Designing a minibinder against a dioxygenase ferredoxin

The target is the ferredoxin component of the naphthalene 1,2-dioxygenase system, from Pseudomonadota.

Target sequence: MTQWLDAAALDDIEDEDVMRFDHAGHTYAIYRVDGHVYASDGLCTHEHVHLSDGFVMGHVIECPKHNGRFDIRDGRPLCAPVCEKLKTYPAKVADGRILIEV

Starting binder sequence: QLRLTREGFDVMMRRFARSPRMRRRFERVAREAGLPVDSPEGLLYFLQKDQPSLLRKFRAQFPQFFRQ

Structure prediction before any mutation:
């Protein structure tokens, strides 16, 4: 069973940026890129670091500590040291709010 | 007065290679301010004016690229 969560206002996140969203003991990362929103697990699969402290450039999120990179759209790892896909979640904008399906 | 090193400029420019949109915004803002687009001063101006969240994260991760 899944549900849509209200994660943030769209205006809380700048374009080409990422923010942290915590819910029910789980951390997510919320991205805004080129007018679209995306969501993933908030911790890098290689290390327990927050992707929200990383760098968004285009559709790529770079882990803040180890230069690990993922495609934000599908979680695909793009280079060493990361090898595991980042779990992503459907995300959409409704009435100025970012919703994610978890 | 905060200053960005040449090394910091180079690191950020490699990241901008993944975002042509960000690179074009940087170049436009620097040119409008009369600053060279191949300069740490132009990049720092851009980050301070247009990209404060990116500057904060970059400085936090790479304090060695910044001087007072």
């Amino acid at each position: 069973m899944t549900q849509w969560l209200d994660a943030a206002a769209l205006d809380d996140i700048e374009d080409e940026d990422v923010m942290r969203f915590d819910h029910a003991g789980h951390t997510y990362a919320i991205y805004r890129v080129d007018g679209h929103v995306y969501a993933s697990d908030g911790l890098c699969t290689h290390e327990h670091v927050h992707l929200s402290d990383g760098f968004v450039m285009g559709h790529v999120i770079e882990c803040p500590k180890h230069n690990g990179r993922f495609d934000i759209r599908d979680g695909r790892p793009l280079c060493a040291p990361v090898c595991e896909k980042l779990k992503t979640y459907p995300a959409k904008v409704a009435d100025g709010r970012i919703l994610i399906e978890v | 007065q905060l200053r960005l090193t040449r090394e910091g400029f180079d690191v950020m420019m490699r990241r901008f290679a993944r975002s042509p949109r960000m690179r074009r915004r940087f170049e436009r803002v620097a040119r409008e301010a009369g600053l060279p687009v191949d300069s740490p001063e132009g990049l720092l101006y851009f980050l301070q004016k247009d990209q404060p969240s990116l500057l904060r994260k970059f400085r936090a991760q790479f304090p060695q690229f910044f001087r007072q």

All structures and outcomes here are computed predictions, and none has been checked by experiment.

1. Does R15D, in the binder's first helix, leave binding unchanged? No, predicted binding goes down. R15 rests against target M57 and forms a salt bridge with target E62. Aspartate is shorter and carries the same charge as that glutamate, so it probably turns attraction into repulsion. The variant has no reliable placement on the target, and the starting design remains the current lead.

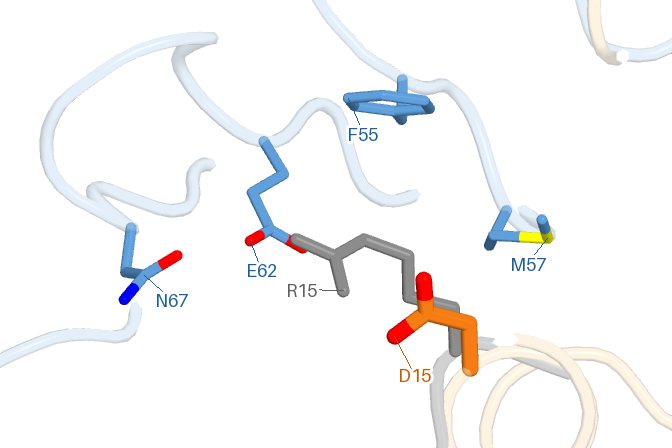
R15D beside target M57 and E62, with the old side chain gray, the new one orange and target residues blue. Here and below, any dashes link polar atoms that lie close in one sampled model; some don't hold up in repeat predictions, and the text doesn't count them.

2. Does R15V favour binding or disfavour it? It disfavours it in the prediction, and no clear binding mode emerges. Valine is uncharged, but it cannot pair with target E62 and has less reach toward target M57. Together, the two variants suggest that arginine's charge or length is useful here.

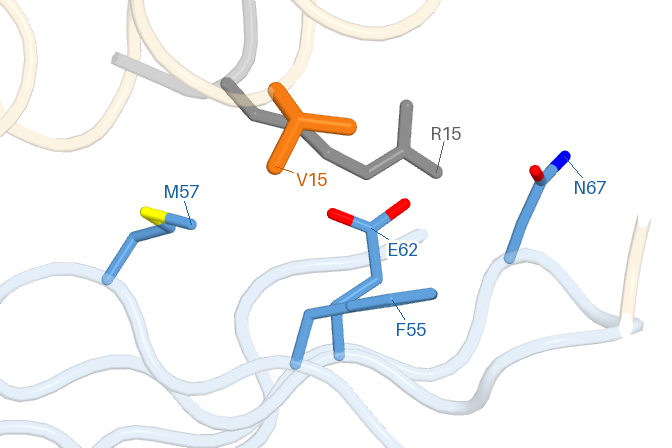
R15V with target F55, M57 and E62.

3. Do S53T and L54Y, in the fourth helix, strengthen or weaken the complex? They are predicted to weaken it. In the current lead, S53 hydrogen-bonds to target D17, and L54 lies against target F55 and M57. A branched threonine or a bulkier tyrosine may fit poorly, but the new contacts are uncertain and either substitution could be responsible.

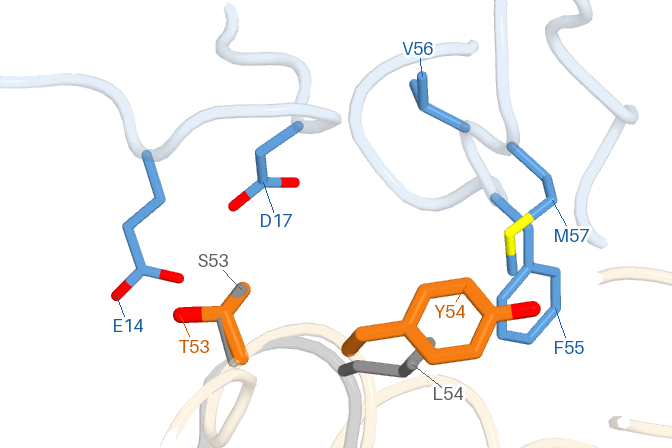
S53T and L54Y near target D17, F55 and M57.

4. What does K57W do to affinity for the target? It sharply reduces predicted affinity. This fourth-helix lysine forms a salt bridge with target D17, hydrogen-bonds to the backbone of target S52 and G54, and touches target D53 and F55. Tryptophan lacks the flexible chain and charged tip that suit these oxygens, which may explain why the variant finds no convincing fit.

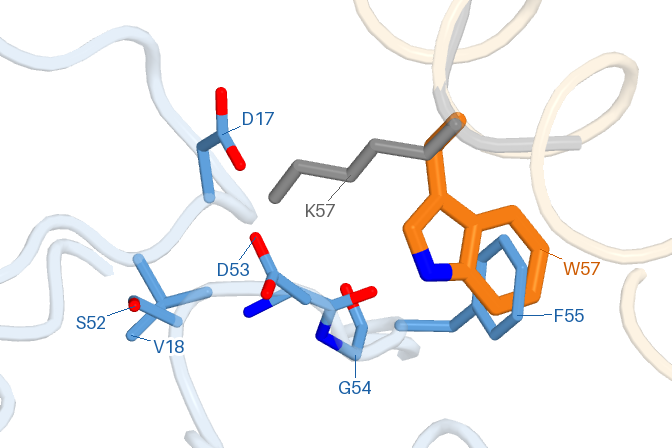
K57W laid onto the earlier design's pose, with target D17, S52, G54 and F55.

5. Is D50G something I'd regret ordering? No, it improves predicted binding and becomes the current lead. D50, in the third helix, has no stable target contact, and glycine only grazes target E14. Elsewhere, binder R21 and R25 gain salt bridges to target D34 and D15 respectively, while binder K57 loses its hydrogen bond to target S52. Removing a negative charge near an acidic surface plausibly helps, as might glycine's backbone freedom.

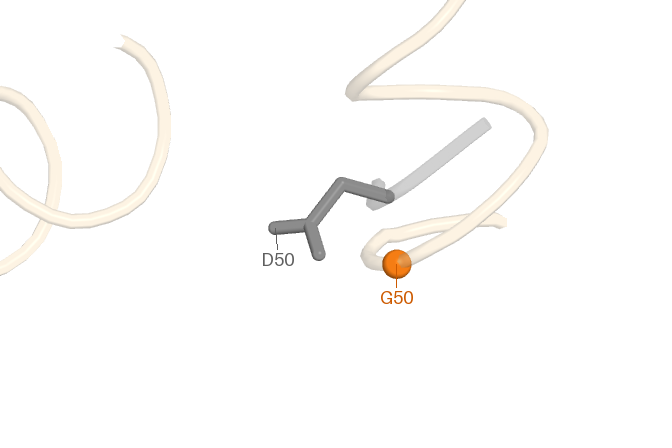
D50G, with no target residue close enough to be drawn.

6. Are S53N and F58E harmful or helpful to the complex? They are predicted to be very harmful, leaving no dependable bound structure. Both lie in the fourth helix: one replaces the serine bonded to target D17, the other a ring that brushes target F55. A carboxylate would probably suit that nonpolar spot poorly, though its effect cannot be separated from the asparagine's.

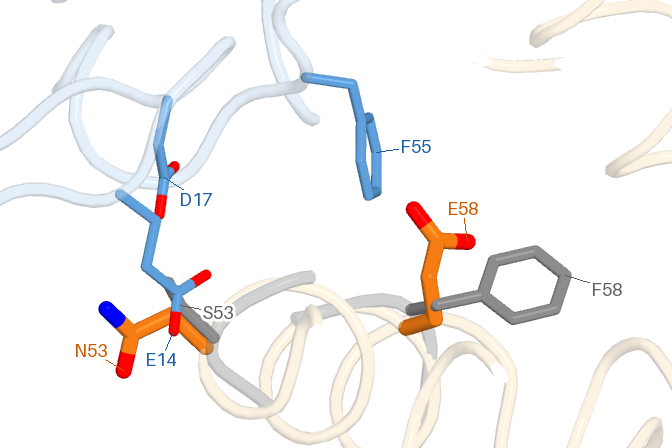
S53N and F58E laid onto the earlier design's pose, with target E14, D17 and F55.

7. Do M22H, R25H and F58I leave binding unchanged? No, predicted binding falls steeply. In the second helix, M22 leans on target E16 and R25 pairs with target D15, while F58, in the fourth, lightly meets target F55. Mostly neutral histidine is likely a poor substitute in a salt bridge, but the variant's placement is unresolved and any of the three could contribute.

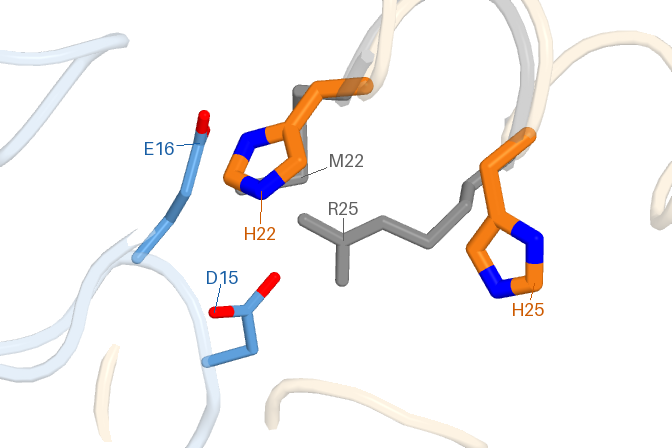
M22H and R25H laid onto the earlier design's pose, with target D15 and E16.

8. Do R15Y, M22Y and Q61F favour binding or disfavour it? They strongly disfavour it, by prediction. Aromatic rings replace the arginine paired with target E62, the methionine against target E16, and a fourth-helix glutamine that touches target F55 and hydrogen-bonds to the backbone of target P64. Lost polar bonds and added bulk are both plausible causes, with no trustworthy structure to distinguish them.

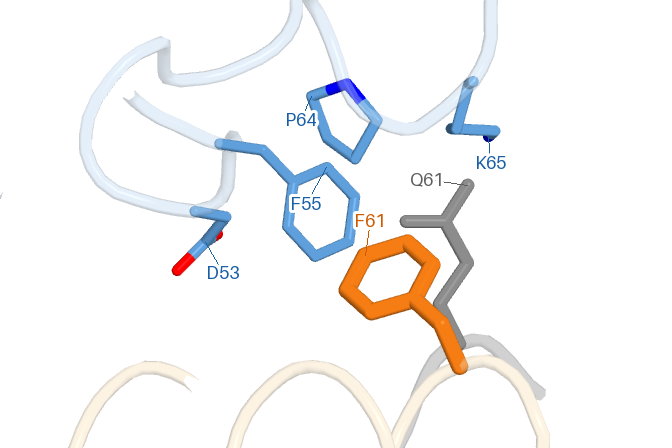
Q61F near target D53, F55 and P64.

9. Do D10L and Q51F strengthen or weaken the complex? They greatly weaken the modelled complex, whose arrangement becomes uncertain. D10, in the first helix, makes no lasting contact, and the loop residue Q51 only skims target E14 and D15. Phenylalanine may be unwelcome beside those acids, but such sparse contacts explain little.

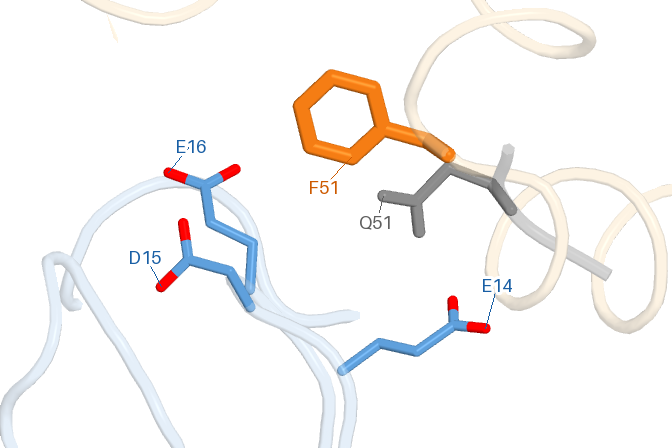
Q51F beside target E14, D15 and E16.

10. What does R18V do to affinity? It leaves predicted affinity about the same and is not kept. R18, in the first helix, pairs with target E62 but also sits near the positive target R69. Valine instead touches target M57, while binder F16 loses its contact there. Giving up both an attraction and a repulsion may roughly cancel out.

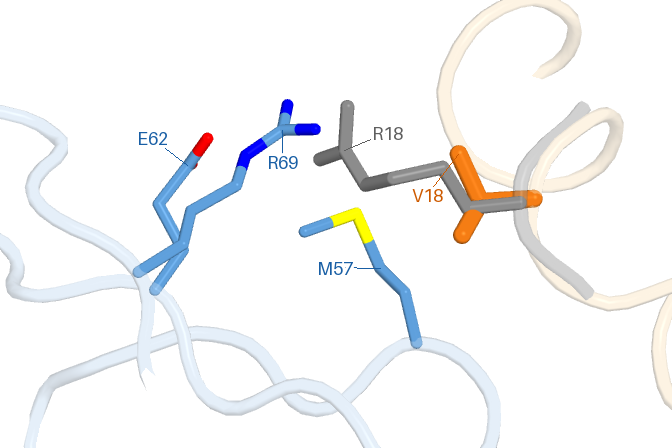
R18V with target M57, E62 and R69.

11. Would I regret ordering M22Y alone? Probably, since predicted binding gets much worse. Flexible methionine lies against target E16, where a broad, rigid ring may not fit, although the tyrosine's contacts cannot be established. This substitution could account for the loss in variant 8, but that does not clear its companions.

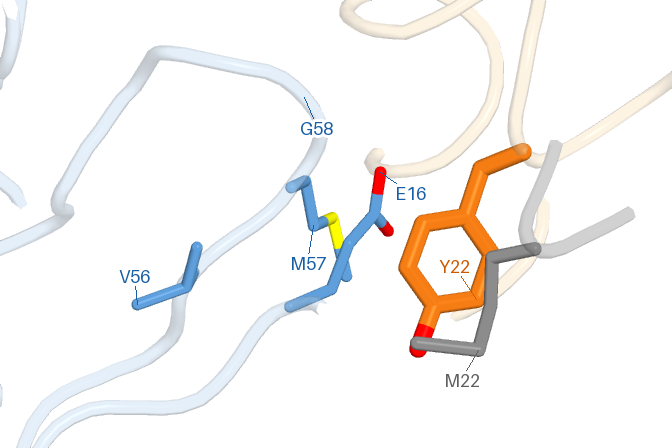
M22Y near target E16, V56 and M57.

12. Are R15Q and S19F harmful or helpful? They are very harmful in the prediction, with no settled binding mode. Glutamine cannot keep the salt bridge to target E62. S19, in the loop after the first helix, hydrogen-bonds to target E16 and touches target M57. Phenylalanine removes its hydroxyl and may crowd the site, so both substitutions are suspects.

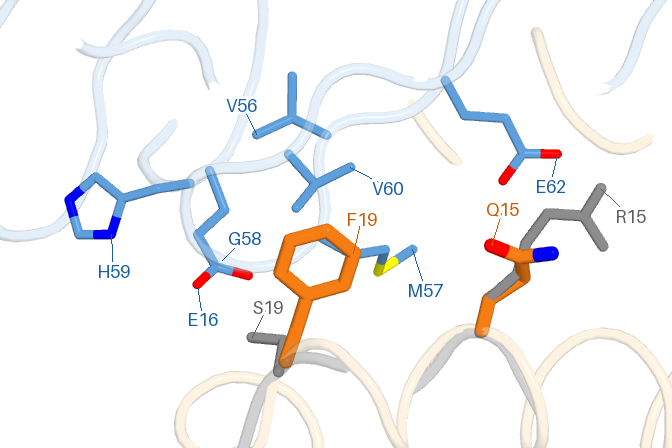
R15Q and S19F laid onto the earlier design's pose, with target E16, M57 and E62.

13. Does S53R leave binding unchanged? No, predicted binding drops sharply, and the binder cannot be placed reliably. Serine's partner is target D17, which might seem to invite arginine. However, binder K57 already pairs with that aspartate, and another long, positive side chain one helical turn away may compete with it.

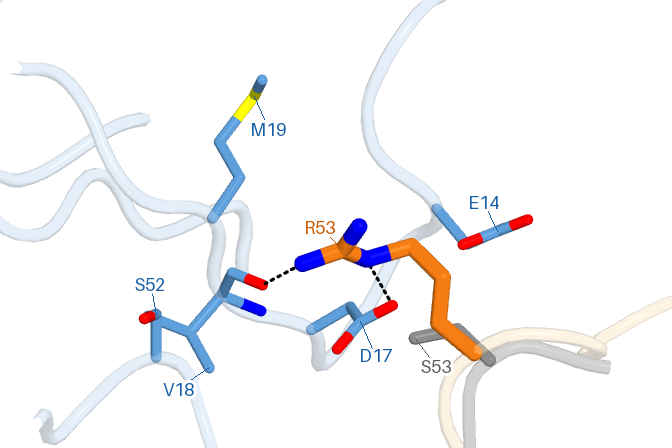
S53R with target E14, D17, V18 and S52.

14. Do R18Y and Q51K favour binding or disfavour it? They strongly favour predicted binding, and both enter the current lead. Y18 gives up the salt bridge to target E62 but lies against target M57 and R69, hydrogen-bonding to the latter where like charges previously met. K51 turns a glancing contact into a salt bridge with target E14 and hydrogen bonds to the backbone of target D15 and E16. Binder R21 also gains target E16 as a partner, and binder K57 regains its bond to target S52. Both substitutions look useful, but neither is tested alone.

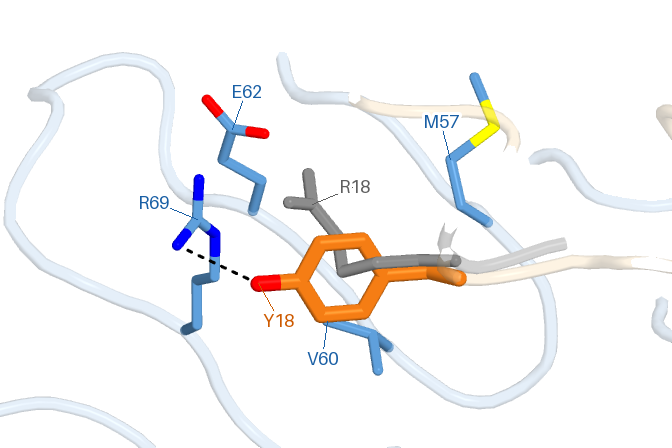
R18Y beside target M57, E62 and R69.

15. Do R21I, L54V and F58Y strengthen or weaken the complex? They weaken it, as modelled. R21, in the second helix, forms salt bridges with target D15, E16 and D34, whereas isoleucine scarcely reaches the last. V54 makes only faint contacts where leucine sat against target F55 and M57. Y58 still meets target F55, so the first two substitutions are the likelier causes.

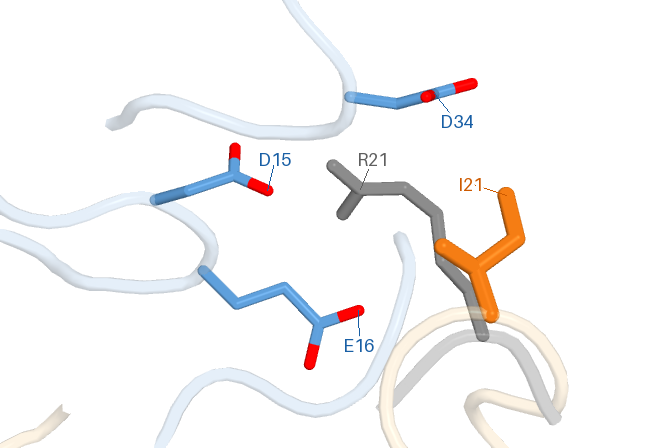
R21I with target D15, E16 and D34.

16. What do V11F, R14E and F62Y do to affinity? They raise predicted affinity, and all three join the current lead. In the first helix, F11 reaches target F55 where valine had no regular contact, while binder position 14 has no steady partner before or after. The loop residue Y62 keeps its ring against target F55 and adds a hydrogen bond to target N67, although binder Y18 loses its bond to target R69. Fuller packing around target F55 may explain the gain, but the credit cannot be assigned.

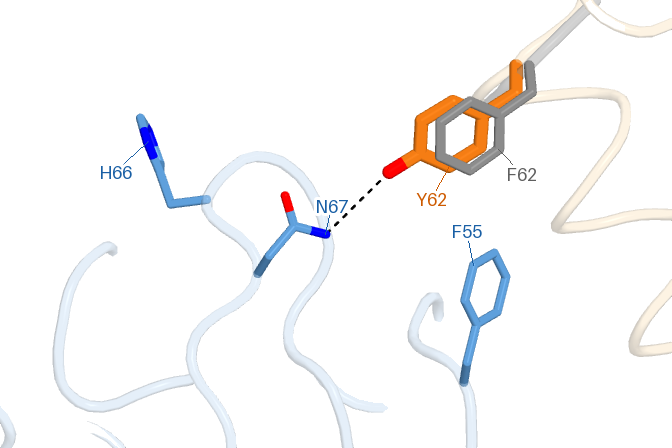
F62Y near target F55, H66 and N67.

17. Would I regret ordering S53R with K57L? Not really, as predicted binding is about unchanged, though the pair is not kept. Leucine retains only lysine's contact with target D53. R53 takes over the salt bridge to target D17 and hydrogen-bonds to the backbone of target V18 and S52. Set beside variant 13, this suggests that the site accommodates one positive side chain from either position, although the current lead has also changed in between.

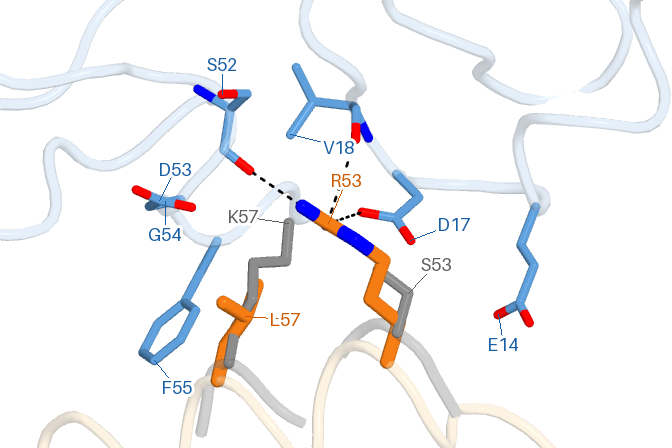
S53R and K57L with target D17, V18, S52 and D53.

18. Is Y62Q harmful or helpful? Neither, as it is predicted to be roughly neutral, and the current lead keeps tyrosine. Glutamine loses both the packing against target F55 and the hydrogen bond to target N67. Those contacts therefore seem dispensable, hinting that the gain in variant 16 owes more to its other substitutions.

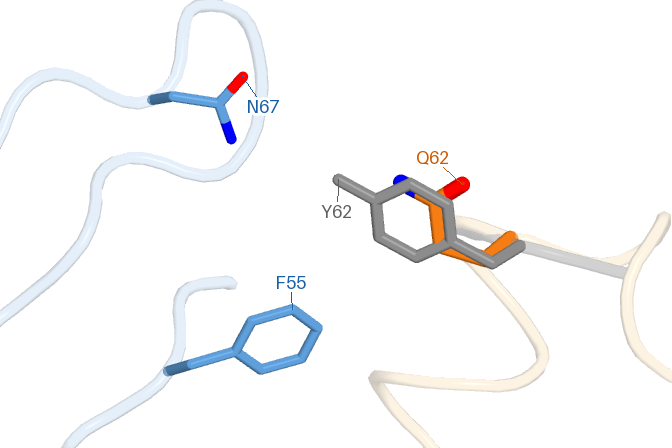
Y62Q beside target F55 and N67.

19. Do F11L, R21E and F58W leave binding unchanged? No, predicted binding goes far down. L11 no longer reaches target F55, although W58 still does. E21 loses arginine's salt bridges to target D15, E16 and D34 and brings a negative charge toward them. That reversal is a likely cause, but lost packing may contribute.

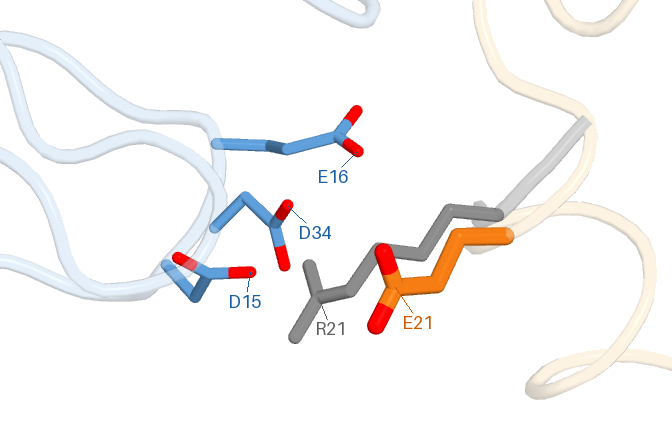
R21E with target D15, E16 and D34.

The best design is variant 16, which carries V11F, R14E, R18Y, D50G, Q51K and F62Y and is predicted to bind far better than the start.

Final binder sequence: QLRLTREGFDFMMERFAYSPRMRRRFERVAREAGLPVDSPEGLLYFLQKGKPSLLRKFRAQYPQFFRQ

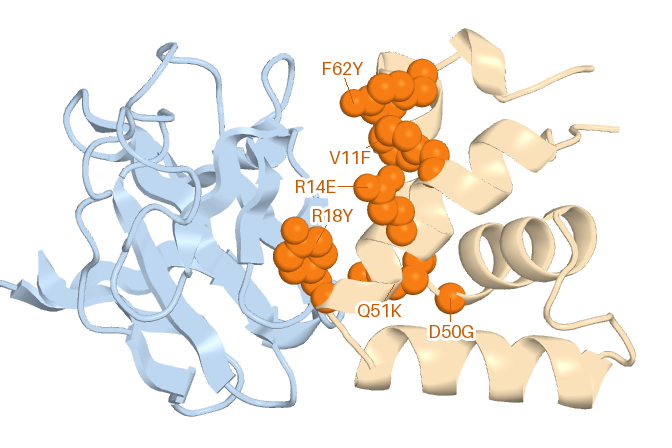
The final complex, with the target pale blue, the binder pale orange and side chains that differ from the start as orange spheres.

The predictions favour a binder that meets this target's acidic residues with well-placed positive charges. Binder R15 pairs with target E62, binder R21 and R25 with the cluster around target D15, binder K51 with target E14, and binder K57 with target D17. Small hydrogen-bonding serines suit binder positions 19 and 53, with arginine at 53 tolerated when leucine replaces K57.

They also favour nonpolar cover for target F55 and M57, supplied by binder F11, F16, L54 and F58, and a flexible methionine at binder position 22. An uncharged tyrosine appears to suit position 18 beside target R69, while position 62 seems forgiving. The changes to avoid are acidic side chains facing the target's acids, salt bridges at binder positions 15, 21 or 57 removed without replacement, and bulky rings at 22 or 57, and possibly at 19 or 51.